Designing a nanobody against a Streptomyces anti-sigma factor

The target was an anti-sigma factor from an unclassified Streptomyces, possibly a single domain of it: MDVLGGLTAAPPKTVIHVEDVEPHEVAPGILRRKLPVTAYARGWLIGFAAGTEWPETDEHPTEERYFVISGEVIDGGERHGPESHVVFAPGSEHRPRTETGARMPGISMLSA

The starting nanobody, numbered sequentially like the target, was: QVQLVESGGGVVQAGGSLRLSCAASGSLDGSIVLAWYRQAPGNVRRLVAAILTEDGDINYEDSVRGRFTISRDNAENTVSLQMNSLKPEDTAIYYCNVAEFDDRKTSVKLSWGQGTQVTVSS

A model of the two together, with the target as the first chain:
């Protein structure tokens, strides 16, 4: 941390271990961890229990991406298993669900 | 959604100073980023400066570092941009932006002001 003049510049690198982040329940069986925010993007990690669905249509005012690290997510009528990388353009929307459970980190852009 | 109103724009000589202010209609307690963007004619809107509200970390576009200072006043629900040593290339419409956390979504809520014109003449 640079304390000269009392101002703190954004760091060039931030590392967090997801196990140190308290999960927040979005809906029964769906947990979200808030990952670091920068001026450009917000990170998150979603864990779905088996047989769950996102509580309502999620609208994307900006680009959003997620990566499936385990399980399978059903999104837009398609199944995305591990190592799927999914990109949503601004103005898109979706309501993902899972039969198996799924764990997926993602990123939401803050602007164009 | 928070409504944002910018003020303080105008015409100024190169080397001069302006202070932009952005008044929010409600509390900024839910914000994760408070920012100023600018859009020069024929260009895309670009980030100028941002406050990351969790830690108070500040990010500046390289071309304004050392000349511009972003600040916030929690009691007044305002975000300000002090602009010193202005150059003709700083001419743009400046927009206030607030990004907010939504507990029920992975997406962000974005609020934009209407913009305020800054024109720097030689």
């Amino acid at each position: 941390m640079d304390v000269l003049g009392g101002l703190t510049a954004a760091p060039p690198k931030t590392v967090i271990h997801v196990e140190d982040v308290e999960p927040h329940e979005v809906a029964p069986g769906i947990l979200r961890r808030k990952l670091p925010v920068t001026a450009y993007a917000r990170g998150w990690l979603i864990g779905f229990a088996a047989g769950t669905e996102w509580p309502e249509t999620d609208e994307h005012p900006t680009e959003e991406r997620y990566f499936v690290i385990s399980g399978e997510v059903i999104d837009g009528g398609e199944r995305h298993g591990p190592e799927s990388h999914v990109v949503f353009a601004p103005g898109s929307e979706h309501r993902p669900r899972t039969e198996t459970g799924a764990r997926m980190p993602g990123i939401s852009m803050l602007s164009a | 959604q928070v409504q944002l109103v910018e003020s303080g724009g105008g015409v100024v000589q190169a080397g001069g100073s302006l202070r932009l202010s952005c008044a929010a209609s409600g509390s900024l307690d839910g914000s994760i980023v408070l920012a100023w963007y600018r859009q020069a004619p024929g260009n895309v809107r670009r980030l100028v400066a941002a406050i990351l509200t969790e830690d108070g970390d500040i990010n500046y576009e390289d071309s304004v570092r050392g000349r511009f200072t972003i600040s916030r006043d929690n009691a007044e629900n305002t975000v300000s941009l002090q602009m010193n040593s202005l150059k003709p290339e700083d001419t743009a419409i400046y927009y206030c932006n607030v990004a907010e956390f939504d507990d029920r979504k992975t997406s962000v809520k974005l609020s934009w002001g209407q913009g305020t014109q800054v024109t720097v003449s030689s």

All structures and effects on binding described here were computed, not measured.

The first candidate changed V to H at position 33 and A to E at position 99. In the starting template, V33 rested against target L110, which A99 grazed. The pair was predicted to weaken binding greatly, and no reliable binding mode emerged. Polar groups may have been poorly suited to the surroundings of that leucine.

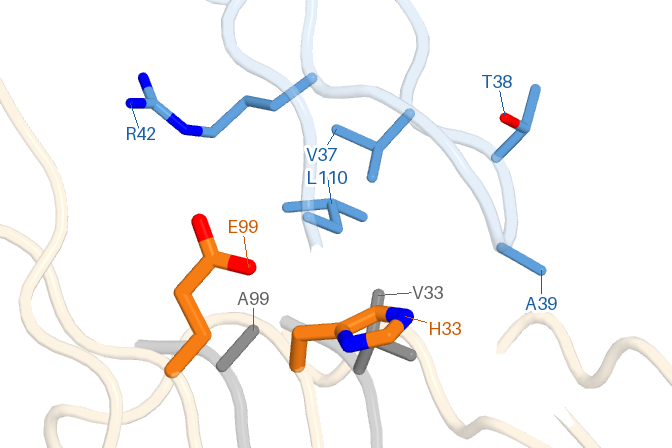
V33H and A99E near target V37 and L110, with old side chains gray, new ones orange and target residues blue. Dashes in these pictures mark polar contacts in a single prediction; the text counts only contacts that most of the models share.

The next candidate edited CDR3: R to K at position 104, K to R at position 105 and S to D at position 107. R104 had only brushed the target, K105 had contacted target R32 and D58, and S107 had hydrogen-bonded to target R42, D58 and E59. The candidate came out far behind in the prediction, with no dependable placement. Repulsion between the new aspartate and target D58 was one plausible cause.

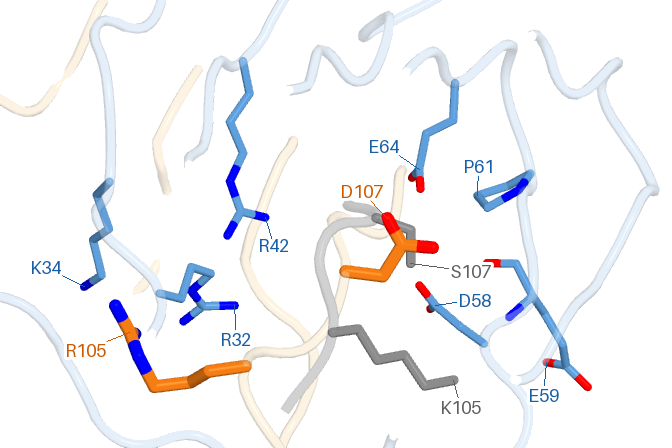
K105R and S107D, overlaid on the template's pose, near target R32, D58 and E59.

A single edit, L to V at position 110, shortened a side chain that lay against the target's own L110. It was predicted to be strongly deleterious, leaving the binder's position uncertain. Valine probably lacked the reach to maintain this hydrophobic contact.

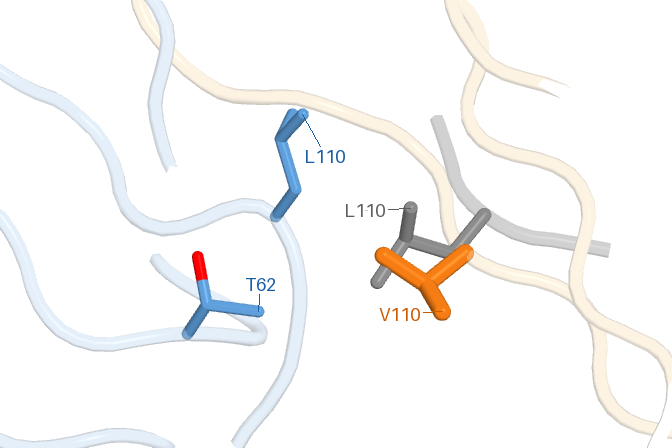
L110V beside target T62 and L110.

Another candidate combined L to W at position 110 with T to N at position 106. Binder L110 had met target L110, while T106 had nestled against target W44, I46 and W54 and hydrogen-bonded to R42, D58, E64 and S108. The edits were expected to reduce affinity sharply, and no convincing complex formed. Tryptophan may have been too bulky, or asparagine may have missed threonine's combination of methyl and hydroxyl groups.

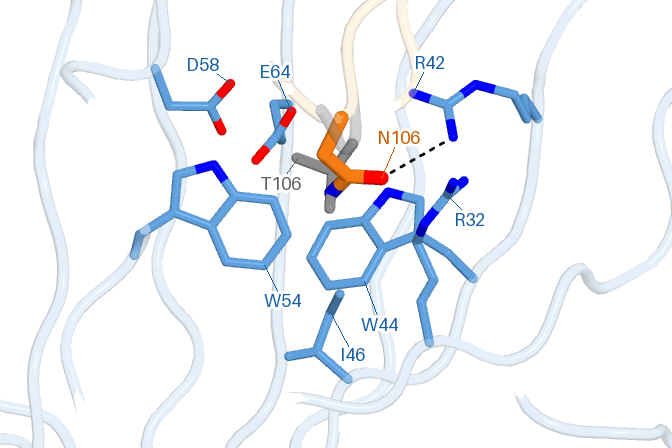
T106N among target W44, I46, D58 and E64.

Next came F to I at position 101 and R to Y at position 104. F101 had lain against target R32, K34 and R42, whereas R104 made only glancing contacts. The combination was predicted to be neutral. I101 retained target R42, Y104 met target V26, and binder D102 lost its backbone hydrogen bond to target R32, so gains and losses may have cancelled.

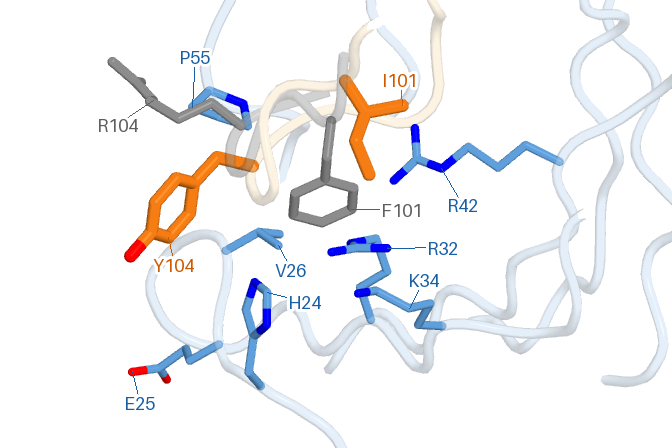
R104Y and F101I near target V26, R32, K34 and R42.

In CDR2, I to F at position 58 altered a residue whose backbone paired with target T8 and A10. The edit was predicted to strengthen binding, and this candidate became the template. F58 kept the pairing and also covered target L7, T8 and A9. The larger ring probably added enough nonpolar contact to outweigh a lost hydrogen bond between binder N59 and target Y40.

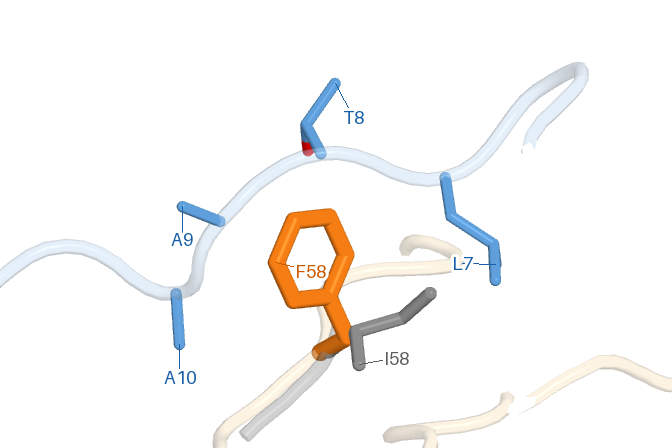
I58F along target L7, T8, A9 and A10.

The following candidate changed L to I at position 52 and F to L at position 101. L52 had touched target T38 and A39, and F101 target R32 and R42. The pair was expected to enhance affinity substantially, and both edits were carried forward. Both new side chains reached target V37, the backbones of L101 and D102 hydrogen-bonded to target R42, and binder N59 regained its bond to target Y40. A closer fit around V37 may have explained the gain, although neither edit was tried alone.

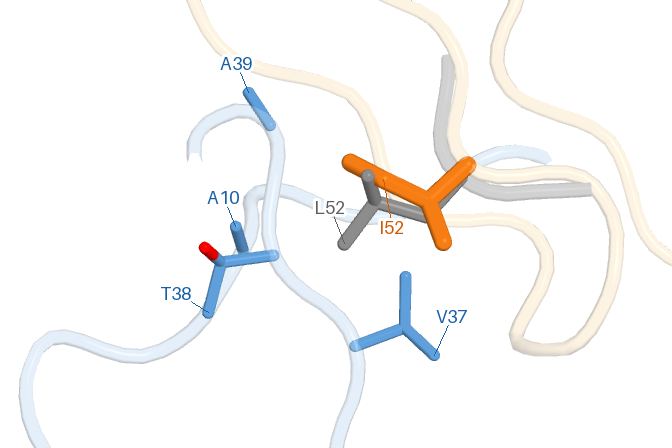
L52I beside target V37, T38 and A39.

The edit T to S at position 53 removed a methyl group from a residue with no persistent target contact. It was predicted to destabilize the complex markedly. S53 made no persistent contact either, but binder I52 lost target A39 and binder E54 lost its salt bridge to target K34. The threonine may have supported the shape of CDR2.

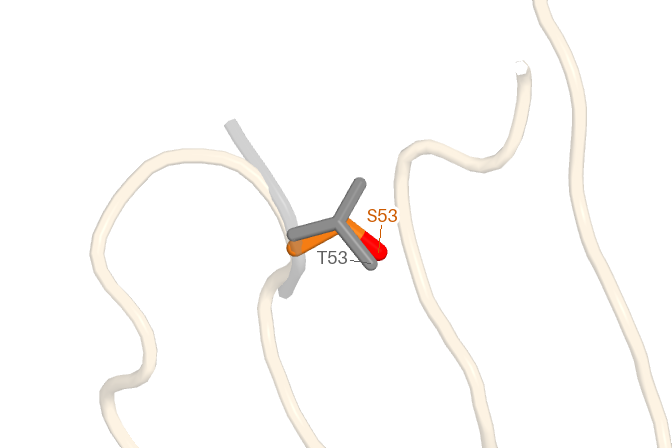
T53S, with no target residue close enough to be drawn.

One candidate paired F to L at position 58 with S to G at position 107. F58 had covered target D2 and L7 through A9, and S107 had hydrogen-bonded to target R42 and D58. It came out behind in the prediction. Backbone bonds at both positions survived, but L58 no longer packed against target D2 or A9, and G107 lost target D58. Either smaller side chain could have been responsible.

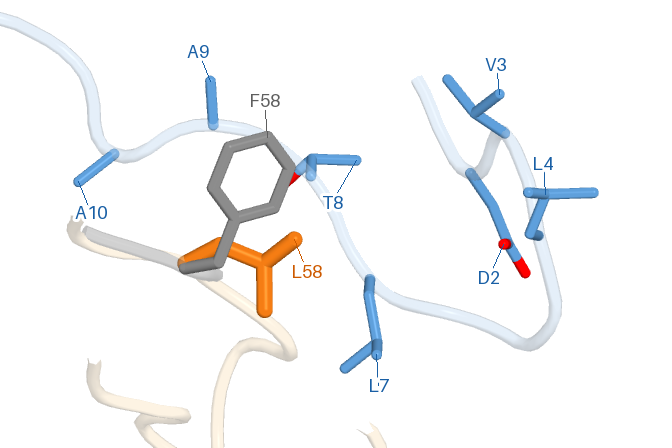
F58L near target D2, L7, T8 and A9.

The edits D to V at position 57 and R to D at position 104 followed. D57 had hydrogen-bonded to target T8 and touched A10, while R104 had skimmed target V26 and W54. Together they were predicted to be deleterious. V57 packed against both of its predecessor's partners without the hydrogen bond, and D104 stayed peripheral. Binder L101 lost target V37 and its backbone bond to target R42, suggesting that CDR3 had shifted.

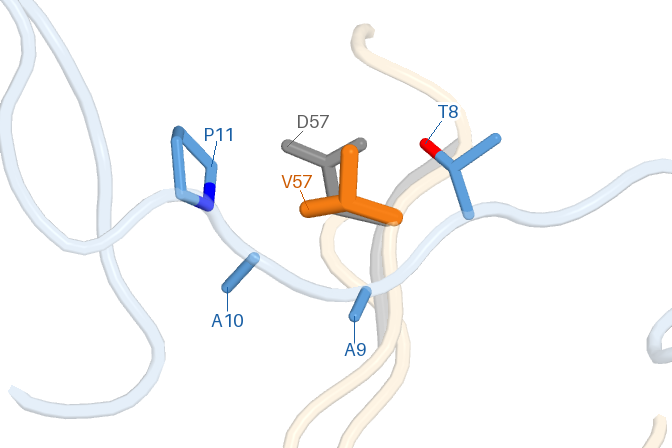
D57V beside target T8 and A10.

A further candidate combined F to L at position 58, N to K at position 97 and S to H at position 107. F58 had lined the target's N-terminal loop, N97 had grazed target L110, and S107 had bonded to target R42 and D58. Binding was predicted to weaken severely, with no trustworthy arrangement found. Histidine may have crowded the serine's site, but the effects of the edits could not be separated.

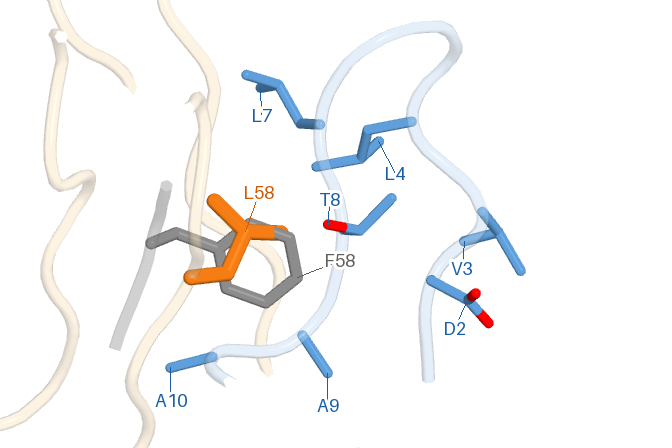
F58L near target D2 and L7 through A10.

Then came D to L at position 55, T to E at position 106 and S to Q at position 107. D55 had brushed target V37, T106 had sat against target W44 and I46 while bonding to D58 and E64, and S107 had bonded to target R42 and D58. The set was expected to reduce affinity greatly. L55 made no lasting contact, Q107 engaged target D58 and E59, and E106 gave up those threonine contacts for a salt bridge with target R32. A long, charged side chain probably could not fit the threonine's partly acidic pocket.

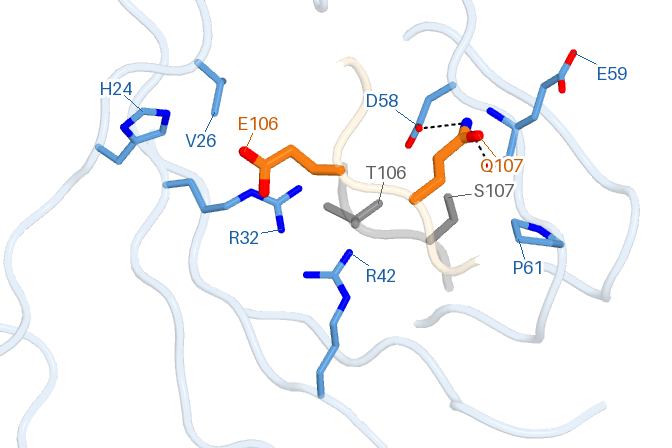
T106E and S107Q near target R32, D58 and E59, with the old binder overlaid on the new pose.

Another candidate changed G to L at position 56, L to H at position 101 and R to S at position 104. G56 had paired with the backbone of target T8, L101 had touched target V37 and R42, and R104 had been peripheral. It fell far behind in the prediction. L56 kept the pairing and added target L7, S104 remained marginal, and H101 hydrogen-bonded to target R32 and R42 but left V37. Losing that nonpolar contact, along with the salt bridge from binder E54 to target K34, may have outweighed the additions.

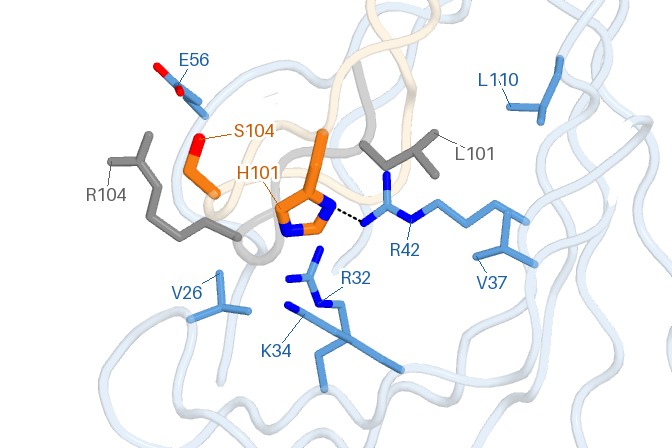
L101H and R104S near target V26, R32, V37 and R42.

The next edits were D to F at position 29, D to Y at position 57 and E to Q at position 100. Only D57 had contacted the target consistently, at T8 and A10. The combination was predicted to be beneficial and became the template. Y57 lay against target A10 and P11, and binder S31 gained a hydrogen bond to target K34, while F29 and Q100 made no stable contact. Aromatic packing on proline was an attractive explanation, though the other edits may have helped indirectly.

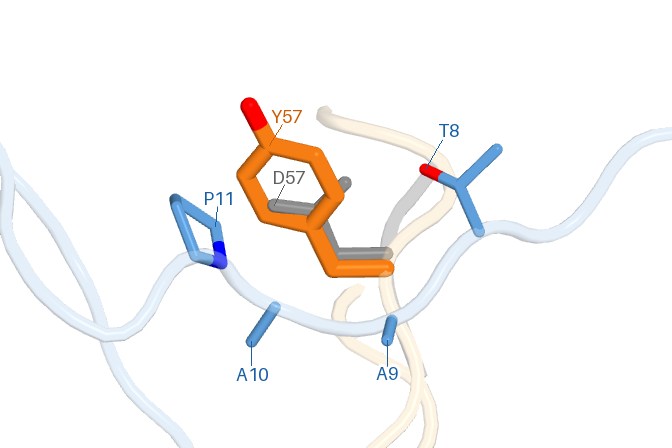
D57Y beside target A10 and P11.

The edit D to L at position 102 replaced a residue that hydrogen-bonded to target R42 through its backbone. It was predicted to destabilize the complex severely, and the binder found no well-defined position. A backbone contact alone did not explain this, but the aspartate may have shaped CDR3 or complemented nearby target arginines.

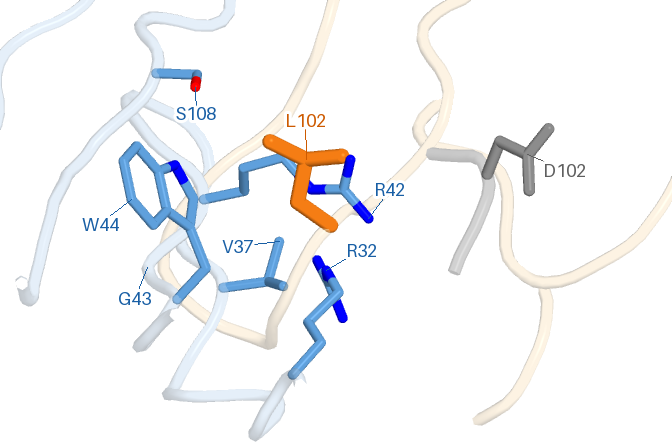
D102L, overlaid on the template's pose, near target R32 and R42.

The edit I to V at position 51 trimmed a side chain touching target L7. It was predicted to be neutral, and the template kept isoleucine. V51 still reached that leucine, so the extra carbon apparently mattered little.

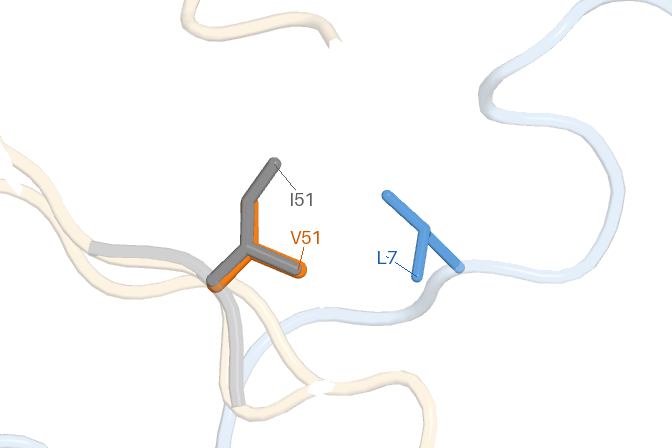
I51V beside target L7.

A candidate with V to L at position 33 and A to E at position 50 altered residues that had packed against target L110 and brushed target A39, respectively. It was predicted to be highly deleterious and yielded no credible binding mode. Added bulk at either site, or a buried charge at position 50, may have prevented a close approach.

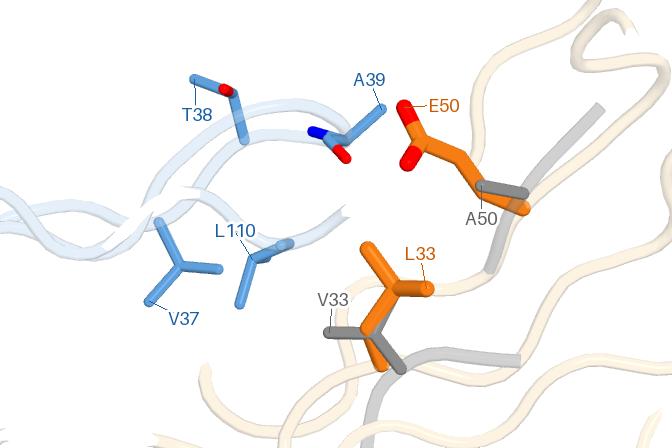
V33L and A50E near target A39 and L110.

The best design overall came out far ahead of the start in the prediction, with a confidently modelled interface. It carried F29, I52, Y57, F58, Q100 and L101: QVQLVESGGGVVQAGGSLRLSCAASGSLFGSIVLAWYRQAPGNVRRLVAAIITEDGYFNYEDSVRGRFTISRDNAENTVSLQMNSLKPEDTAIYYCNVAQLDDRKTSVKLSWGQGTQVTVSS

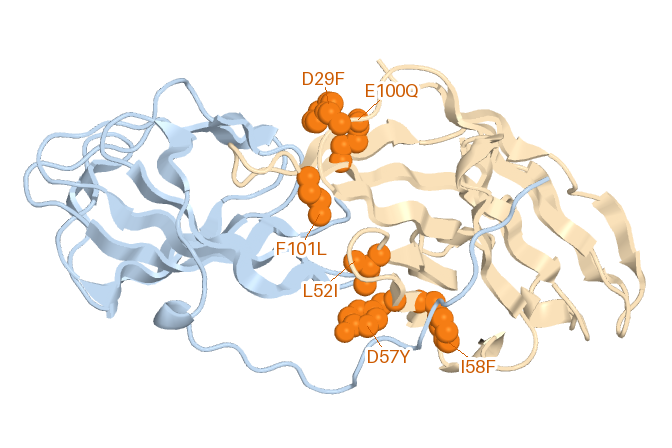
The final complex, with the target pale blue, the binder pale orange and side chains that differ from the start as orange spheres.

Against this target, the predictions favored a CDR2 that paired its backbone with target T8 and A10 and offered aromatic side chains to the loop from L7 to P11. Phenylalanine at binder position 58 had the clearest support, with tyrosine at 57 accepted alongside other edits. Aliphatic residues at binder positions 52 and 101 suited target V37, while binder V33 and L110 suited target L110.

In CDR3, the favored designs kept backbone hydrogen bonds to target R32 and R42, aspartate at position 102, serine at 107, and threonine at 106, where it met both hydrophobic and acidic target residues. The predictions argued against shortening binder L110 or replacing binder T53, despite the latter's lack of steady contact. They also disfavored, though only in combined edits, larger side chains at positions 33, 106 and 107 and new charges at 50, 97 and 99.